The target is Aldehyde-activating protein from Alphaproteobacteria.

Target sequence: MASGGCLCGAVRFRVEAELRDPIACHCKQCRQQSGHFFSAVPAPKTALHFERDDGLRWYRHTDTAMRGFCGECGSSLFWRGDEGPGVMVAMGALDDTGDMKLCGHYWVDFMGDYYDIDDGLPHHEGLTT

Starting binder: GKEEEIKIYEEYIKIAEKILNSKDPEEIRKLKIQLEEALFENSEIDSRAYILLYLWEDVKDVVSLPPLIKNILEVLEESKEEVEEALEEENQ

Structure prediction before any mutation:
Amino acid sequence: MASGGCLCGAVRFRVEAELRDPIACHCKQCRQQSGHFFSAVPAPKTALHFERDDGLRWYRHTDTAMRGFCGECGSSLFWRGDEGPGVMVAMGALDDTGDMKLCGHYWVDFMGDYYDIDDGLPHHEGLTT
Amino acid sequence: GKEEEIKIYEEYIKIAEKILNSKDPEEIRKLKIQLEEALFENSEIDSRAYILLYLWEDVKDVVSLPPLIKNILEVLEESKEEVEEALEEENQ
Repeated sequence: MASGGCLCGAVRFRVEAELRDPIACHCKQCRQQSGHFFSAVPAPKTALHFERDDGLRWYRHTDTAMRGFCGECGSSLFWRGDEGPGVMVAMGALDDTGDMKLCGHYWVDFMGDYYDIDDGLPHHEGLTT
Repeated sequence: GKEEEIKIYEEYIKIAEKILNSKDPEEIRKLKIQLEEALFENSEIDSRAYILLYLWEDVKDVVSLPPLIKNILEVLEESKEEVEEALEEENQ
């Protein structure tokens, strides 16, 4: 079980599932919304429970997914597809990440030209042959 | 055990192949959801294919689904082979 929230405390949540395999998504939408690549961990939608949600806002950029954030402080918190069982929870929003370590980079074809990745982790572009 | 994991990968591969072979957009949508749910339910085994498929929604305006599914198949086949090799070592 994990807990977390936004910077100002207007959003507080817990996840009633074991979390593992956090990733970094380098797509342009993630970078624009979060201020850099979006590091997140998958969780069951049904395991996510809110203790406070007065600040919680959902922004729909595409017709199939929404991005959760705090409307008071701007913290990026979630990415959620409309269909399917999962939600991505921002690693920076968790109170305690335990032994979790970043395990891979996704959509690196879309990464910004202002940084390099040199941590030795796998890169998943989704377009390789 | 490992035999059960191999069967799980075989089911993933079967669903992914059905997506590649379908020309019906509604069937593809349903099969994608089916694959996504199956991968998520067993993500403790391997989360890579789930993440690729799930995060596709962020890039679907520039990445079509068939090339992604082909990449996912490669990941799934590699993962299955790794489990098969580990099982052979256990049985020696």

Every structure and binding outcome here was computed, and none was measured.

## Design 1: I51F

With I51F, predicted binding came out stronger than for the starting binder. In binder helix 3, Ile51 had rested against the target's Pro42 and Tyr106. Phenylalanine kept both and also reached Ile23 and Met88, probably filling this hydrophobic patch more completely. This design became the parent.

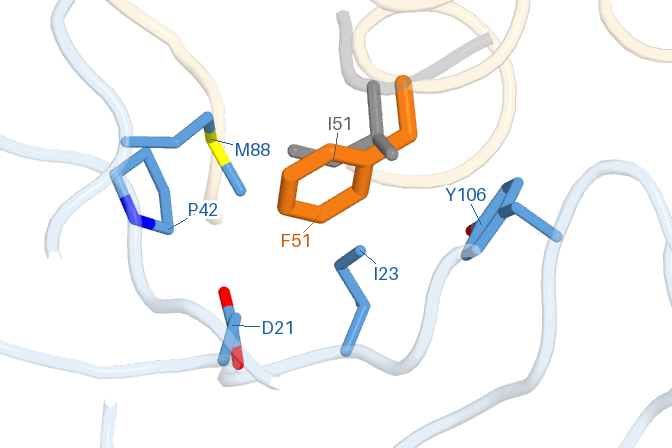
I51F beside target Ile23, Pro42, Met88 and Tyr106, with the old side chain gray, the new one orange and target residues blue. Each close-up shows one of several predicted models, with close polar atoms joined by dashes; only those that persist from model to model count as bonds in the text.

## Design 2: E37Y

Given E37Y, the binder was predicted to hold the target about as strongly as the parent did. Glu37, in binder helix 2, had touched target Pro85, and tyrosine extended that contact to Gly84. Elsewhere, binder Leu55 lost target Trp79, perhaps offsetting any gain. The parent was kept.

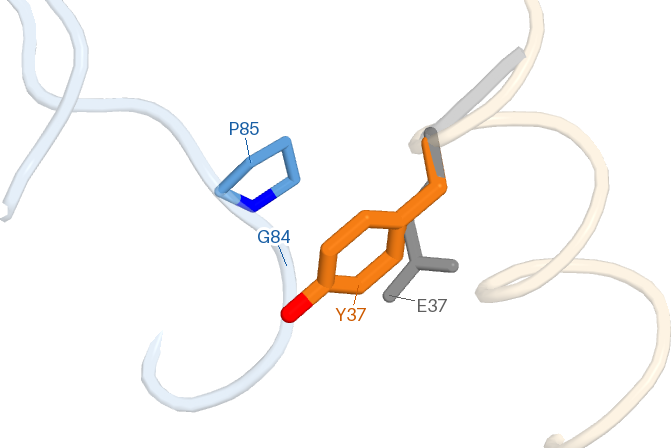
E37Y beside target Gly84 and Pro85.

## Design 3: E37F+F40V

With E37F+F40V applied, modelled binding was reduced. Binder Phe37 covered target Gly84 and Pro85, as tyrosine had. Along the same helix, Phe40 had spanned the target's Ala43, Pro44, Pro85 and Gly86, whereas valine reached only Pro85. Losing that broad ring was the likelier cause, though it was not tested alone.

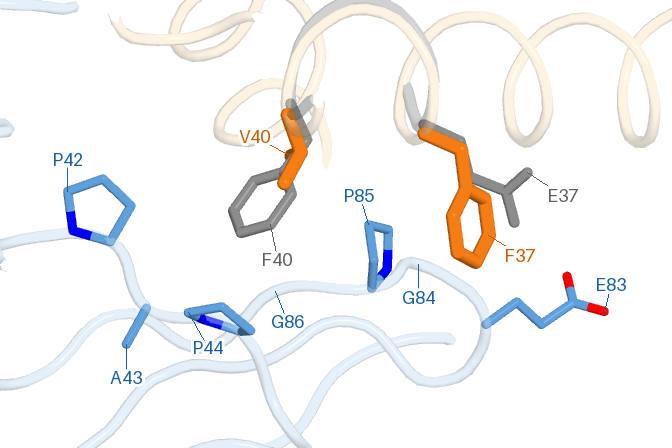
E37F+F40V near target Ala43, Pro44 and Gly84 to Gly86.

## Design 4: R29K+F40I

After R29K+F40I, the binder was expected to bind far more loosely. In the parent's helix 2, Arg29 formed a salt bridge with target Glu83, and Phe40 lay across target Pro44 and Pro85. The substitutions preserved charge and hydrophobicity, so shape may have mattered, but the variant could not be placed reliably enough to tell.

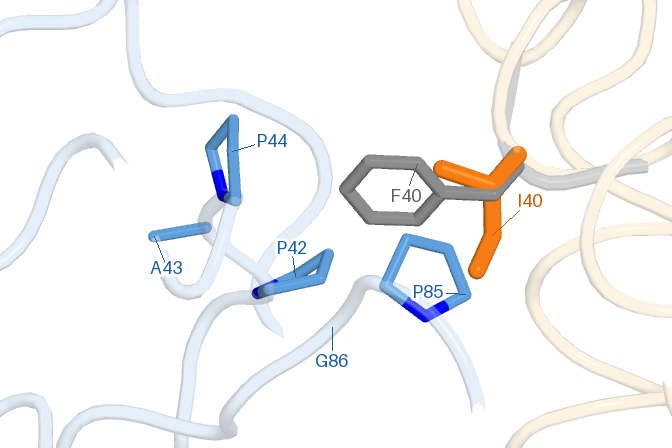
F40I laid onto the parent's pose, near target Ala43, Pro44, Pro85 and Gly86.

## Design 5: D58V

D58V was worth a look, because it impaired predicted binding. Asp58, in binder helix 3, had made a salt bridge to target Arg67 and a hydrogen bond to Trp79, while touching Cys27. Valine kept the backbone hydrogen bond to target Gln29 and still leaned on Trp79, but its side chain could replace neither polar interaction. The site appeared to favor a carboxylate.

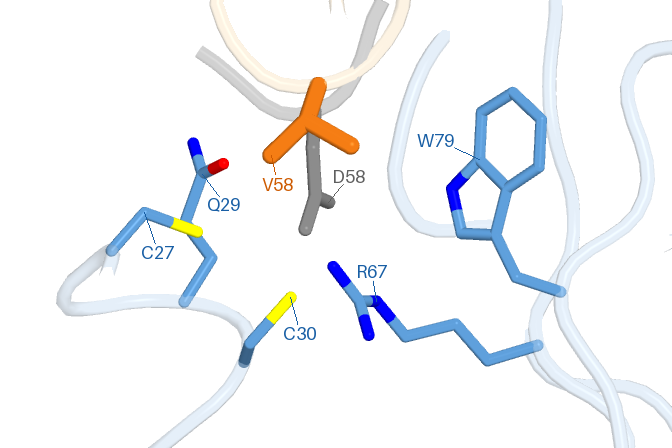
D58V among target Cys27, Gln29, Arg67 and Trp79.

## Design 6: R48L+D58Y

With R48L+D58Y, computed binding came out far weaker than for the parent, and no dependable complex emerged. In binder helix 3, Arg48 had touched target His124, and Asp58 had paired with target Arg67. A bulky, neutral tyrosine plausibly suited that charged site poorly, although the leucine's share was unknown.

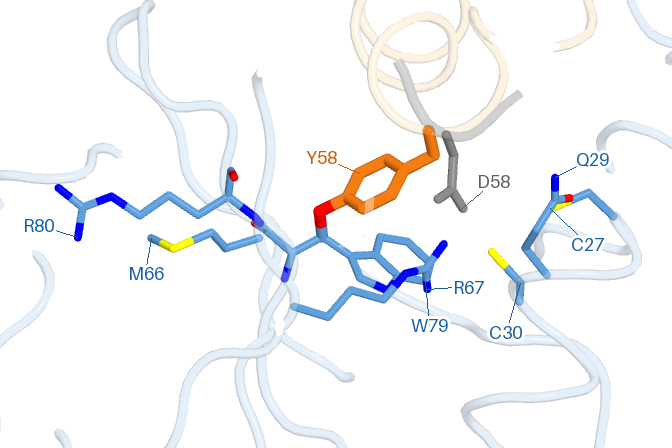
D58Y near target Cys27, Gln29, Arg67 and Trp79.

## Design 7: Y54L+W56V

Edited by Y54L+W56V, the binder was predicted to bind much less strongly. In binder helix 3, Tyr54 had lain against target Trp79, Gly86 and Met88 and hydrogen-bonded to the backbone of Gly81 and Gly86. Leucine retained only Trp79 and Met88. Binder Trp56 had grazed target Trp107, while valine found no lasting partner. The binder also shifted, and its Phe51 lost target Pro42. That rearrangement may have mattered more than any one lost bond, and it could not be assigned to either substitution.

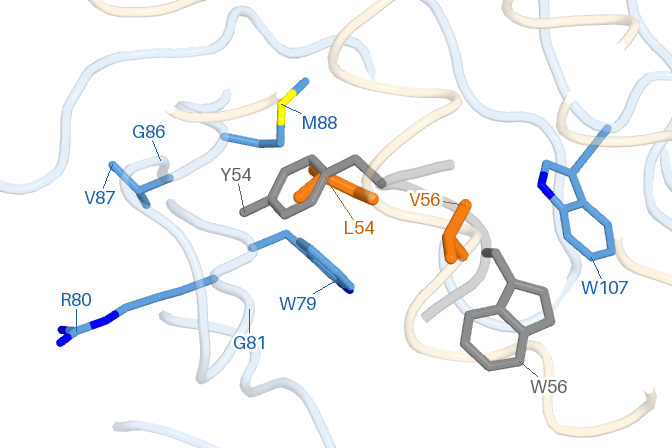
Y54L+W56V with target Trp79, Gly81, Gly86, Met88 and Trp107.

## Design 8: K60L

With K60L applied, predicted binding was reduced. Lys60, in the binder loop after helix 3, had formed a salt bridge with target Asp63 and a hydrogen bond with Thr64. Leucine only brushed target Thr62 and Thr64, presumably because a hydrocarbon side chain had little to offer this polar loop.

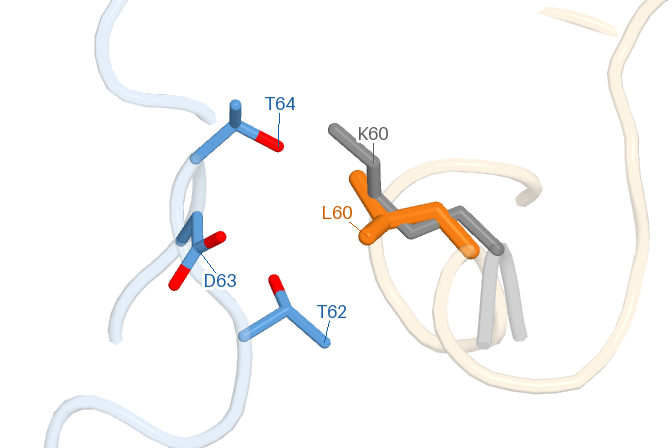
K60L beside target Thr62, Asp63 and Thr64.

## Design 9: I33R+K60Y

After I33R+K60Y, the modelled binding was far looser, with no trustworthy placement on the target. Ile33, in binder helix 2, had rested on target Glu83, and binder Lys60 had paired with target Asp63. Tyrosine could not supply that charge, which may have contributed, but the two effects were inseparable.

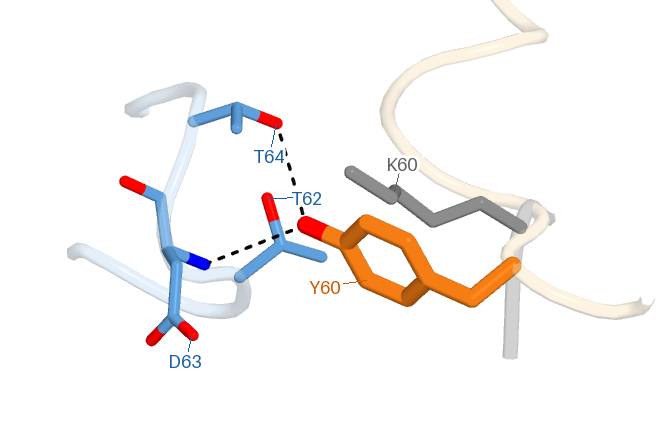
K60Y beside target Thr62, Asp63 and Thr64.

## Design 10: V59K

V59K merited a look, as it weakened computed binding. Val59, at the end of binder helix 3, had nestled against target Cys27, Trp107 and Phe110. Lysine lost Phe110 and brought a positive charge close to target Arg67. Repulsion may explain why the binder shifted, separating its Phe51 from target Pro42 and breaking the salt bridge from its Glu44 to target Arg20.

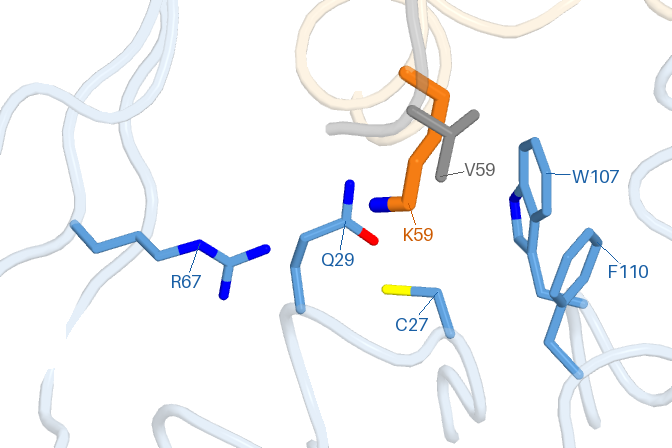
V59K among target Cys27, Arg67, Trp107 and Phe110.

## Design 11: E36K+D58Q+V59K

With E36K+D58Q+V59K, predicted binding came out far weaker than for the parent. Glu36, in binder helix 2, had only skimmed target Glu83 to Pro85, whereas binder Asp58 and Val59 were well engaged. The new complex was too uncertain to read, but removing the partner of target Arg67 while adding a positive charge nearby was probably unfavorable.

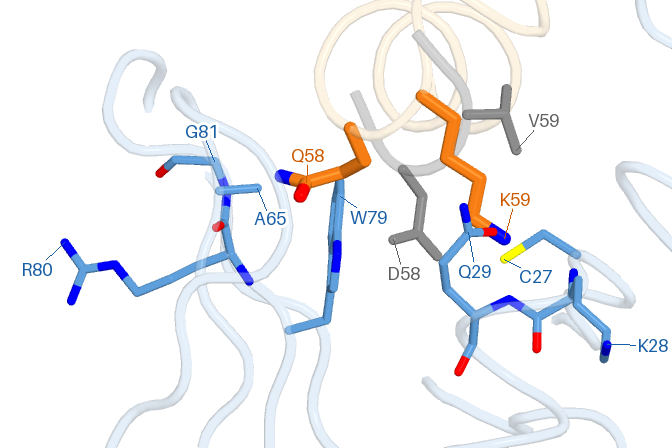
D58Q+V59K laid onto the parent's pose, near target Cys27, Gln29 and Trp79.

## Design 12: E57F+V59S+N71H

Given E57F+V59S+N71H, the binder was expected to bind much less strongly. In the parent, Glu57 of helix 3 hydrogen-bonded to target Thr62 and Thr64, Val59 met target Trp107 and Phe110, and Asn71 of helix 4 bonded to the target backbone at Glu125 and Gly126. All these interactions were put at risk together, and without a credible model of the complex none could be singled out.

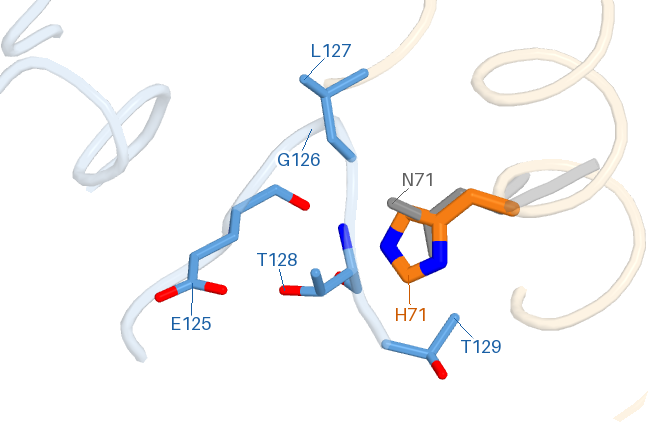
N71H laid onto the parent's pose, beside target Glu125 to Thr129.

## Design 13: Y50T+F51W

With Y50T+F51W applied, computed binding was greatly reduced. In binder helix 3, Tyr50 had lightly touched target Pro42 and Gly86, and threonine made no persistent contact. Binder Trp51 met the same target residues as phenylalanine had, while binder Leu55 lost target Trp79. The larger ring may have crowded the patch, but the contacts did not explain so large a drop.

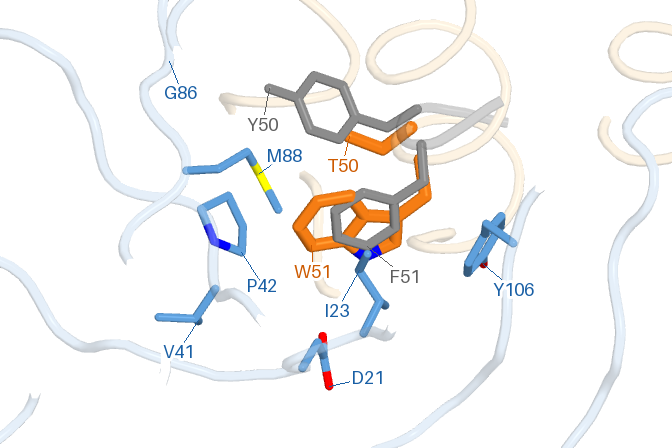
Y50T+F51W near target Ile23, Pro42, Gly86, Met88 and Tyr106.

## Design 14: E37D+L52V+Y54W

After E37D+L52V+Y54W, the binder was predicted to bind more loosely. Its shorter Asp37 scarcely reached target Pro85. In binder helix 3, Val52 kept target Tyr106 and added Gly126 and Leu127, while Trp54 traded the tyrosine's hydrogen bonds for contact with target Pro42 and Val87. Binder Leu55 and Val63 lost target Trp79 and Leu127, respectively, so the new packing may have come at the expense of fit elsewhere.

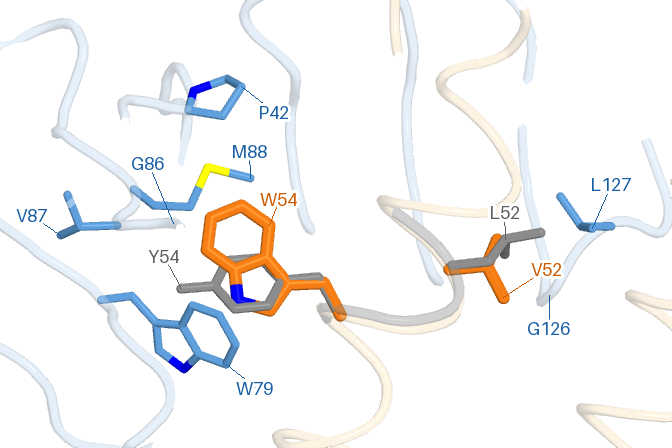
L52V+Y54W with target Pro42, Trp79, Met88, Gly126 and Leu127.

## Design 15: R48V+Y54I

R48V+Y54I was worth a look, because it improved predicted binding. In binder helix 3, Val48 kept the arginine's contact with target His124. Ile54 stayed against target Trp79 and Met88 but gave up the hydrogen bonds to the Gly81 and Gly86 backbone, suggesting that these were dispensable. The contacts did not explain the gain, and neither substitution could be credited alone. Both joined I51F in the new parent.

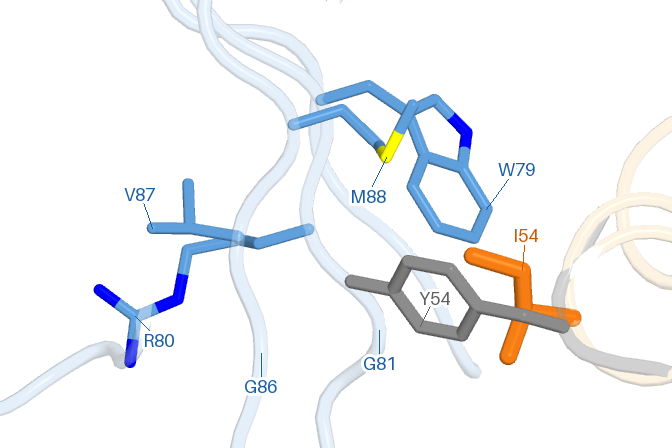
Y54I beside target Trp79, Gly81, Gly86 and Met88.

## Design 16: R29H+E57W+L68T

With R29H+E57W+L68T, modelled binding came out far weaker than for the new parent. Binder Arg29 had paired with target Glu83, Glu57 had hydrogen-bonded to target Thr64, and Leu68 in helix 4 had covered target Trp107 and Gly126. Each replacement seemed less suited to its role, but the variant's position was too uncertain to show which mattered.

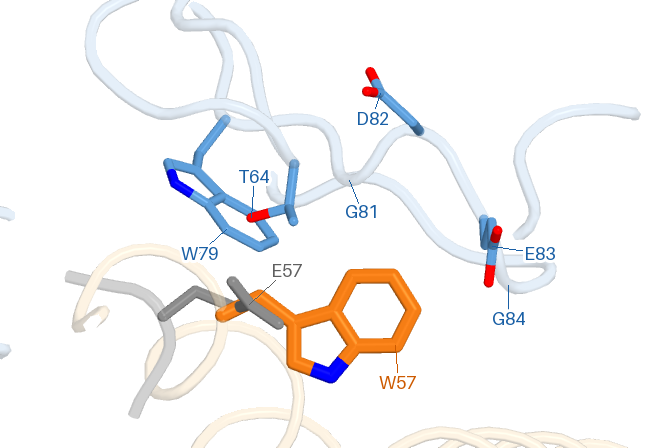
E57W near target Thr64, Trp79 and Gly81 to Gly84.

## Design 17: E37Y+S43L+I54D

Edited by E37Y+S43L+I54D, the binder was predicted to bind more strongly. In binder helix 2, Tyr37 added target Gly84 to the Pro85 contact, and Leu43 brushed target Arg20 and Pro42, where serine had lacked a steady partner. Binder Asp54 kept target Trp79 but lost Met88. Nearby, binder Leu52 gained a backbone hydrogen bond to target Trp107 and Leu55 regained target Trp79, although binder Glu44 lost its salt bridge to target Arg20.

E37Y alone had been neutral in an earlier parent, so the benefit probably involved the other substitutions, perhaps through better seating of helix 3. All three were carried forward.

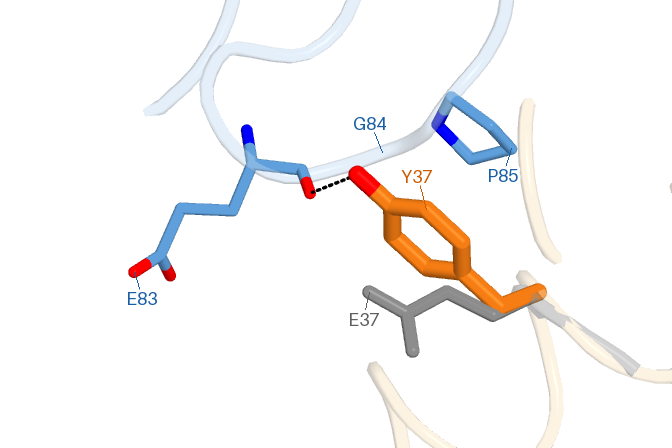
E37Y beside target Glu83, Gly84 and Pro85.

## Design 18: E36H+D58M+K60H

With E36H+D58M+K60H applied, predicted binding was reduced. Binder His36 touched target Pro85 as glutamate had. Met58 lay against target Cys30, Arg67 and Trp79 without the aspartate's salt bridge or hydrogen bond. Binder His60 hydrogen-bonded to target Thr62, Asp63 and Thr64 but lacked the lysine's salt bridge. Lost charge pairing was a likely cause, consistent with D58V and K60L, and the parent was kept.

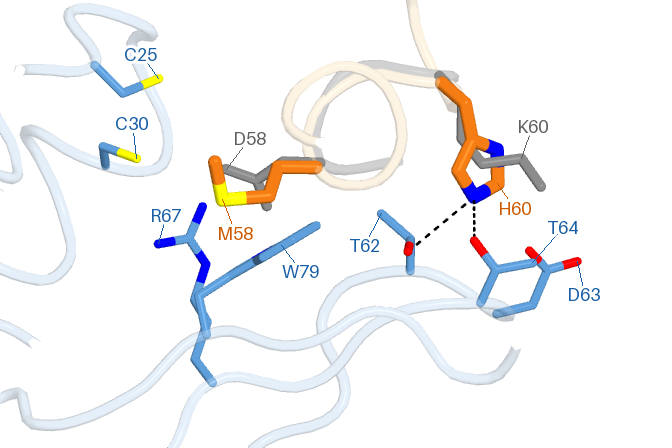
D58M+K60H with target Cys30, Thr62 to Thr64, Arg67 and Trp79.

## The best design and what the predictions favored

Design 17 was the best overall, with predicted binding far stronger than at the start. It differed from the starting binder by E37Y+S43L+R48V+I51F+Y54D.

Final sequence: GKEEEIKIYEEYIKIAEKILNSKDPEEIRKLKIQLEYALFENLEIDSVAYFLLDLWEDVKDVVSLPPLIKNILEVLEESKEEVEEALEEENQ

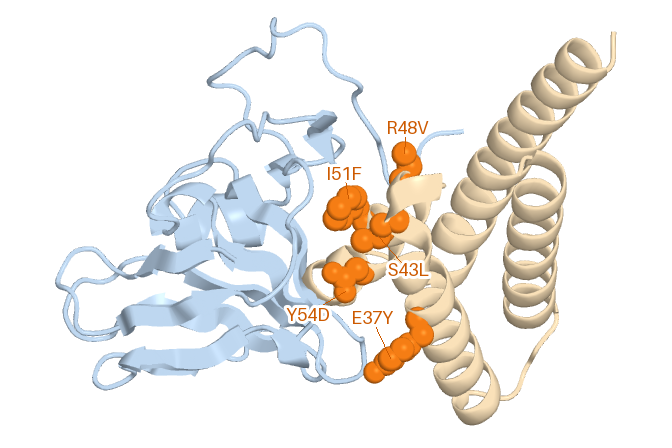
The final complex, with the target pale blue, the binder pale orange and side chains that differ from the start as orange spheres.

The predictions favored a hydrophobic face on binder helix 3, bordered by matched charges. Single substitutions gave the clearest evidence: phenylalanine at 51 for the target's Ile23, Pro42, Met88 and Tyr106 patch, aspartate at 58 for target Arg67 and Trp79, a compact nonpolar valine at 59 by target Trp107, and lysine at 60 for target Asp63.

Combined substitutions argued more tentatively for keeping binder Phe40 across target Pro44 and Pro85, along with binder Arg29, Glu57, Leu68 and Asn71. Binder position 37 accepted tyrosine and 48 accepted valine. Position 54 seemed to depend on its neighbors, since both isoleucine and aspartate appeared in improved designs.

The predictions disfavored removing the binder's charges at 58 or 60 and placing a positive charge at 59, near target Arg67. Designs that replaced the ring at 40 with a branched side chain, or enlarged the one at 51 to tryptophan, also fared worse, though always alongside another substitution.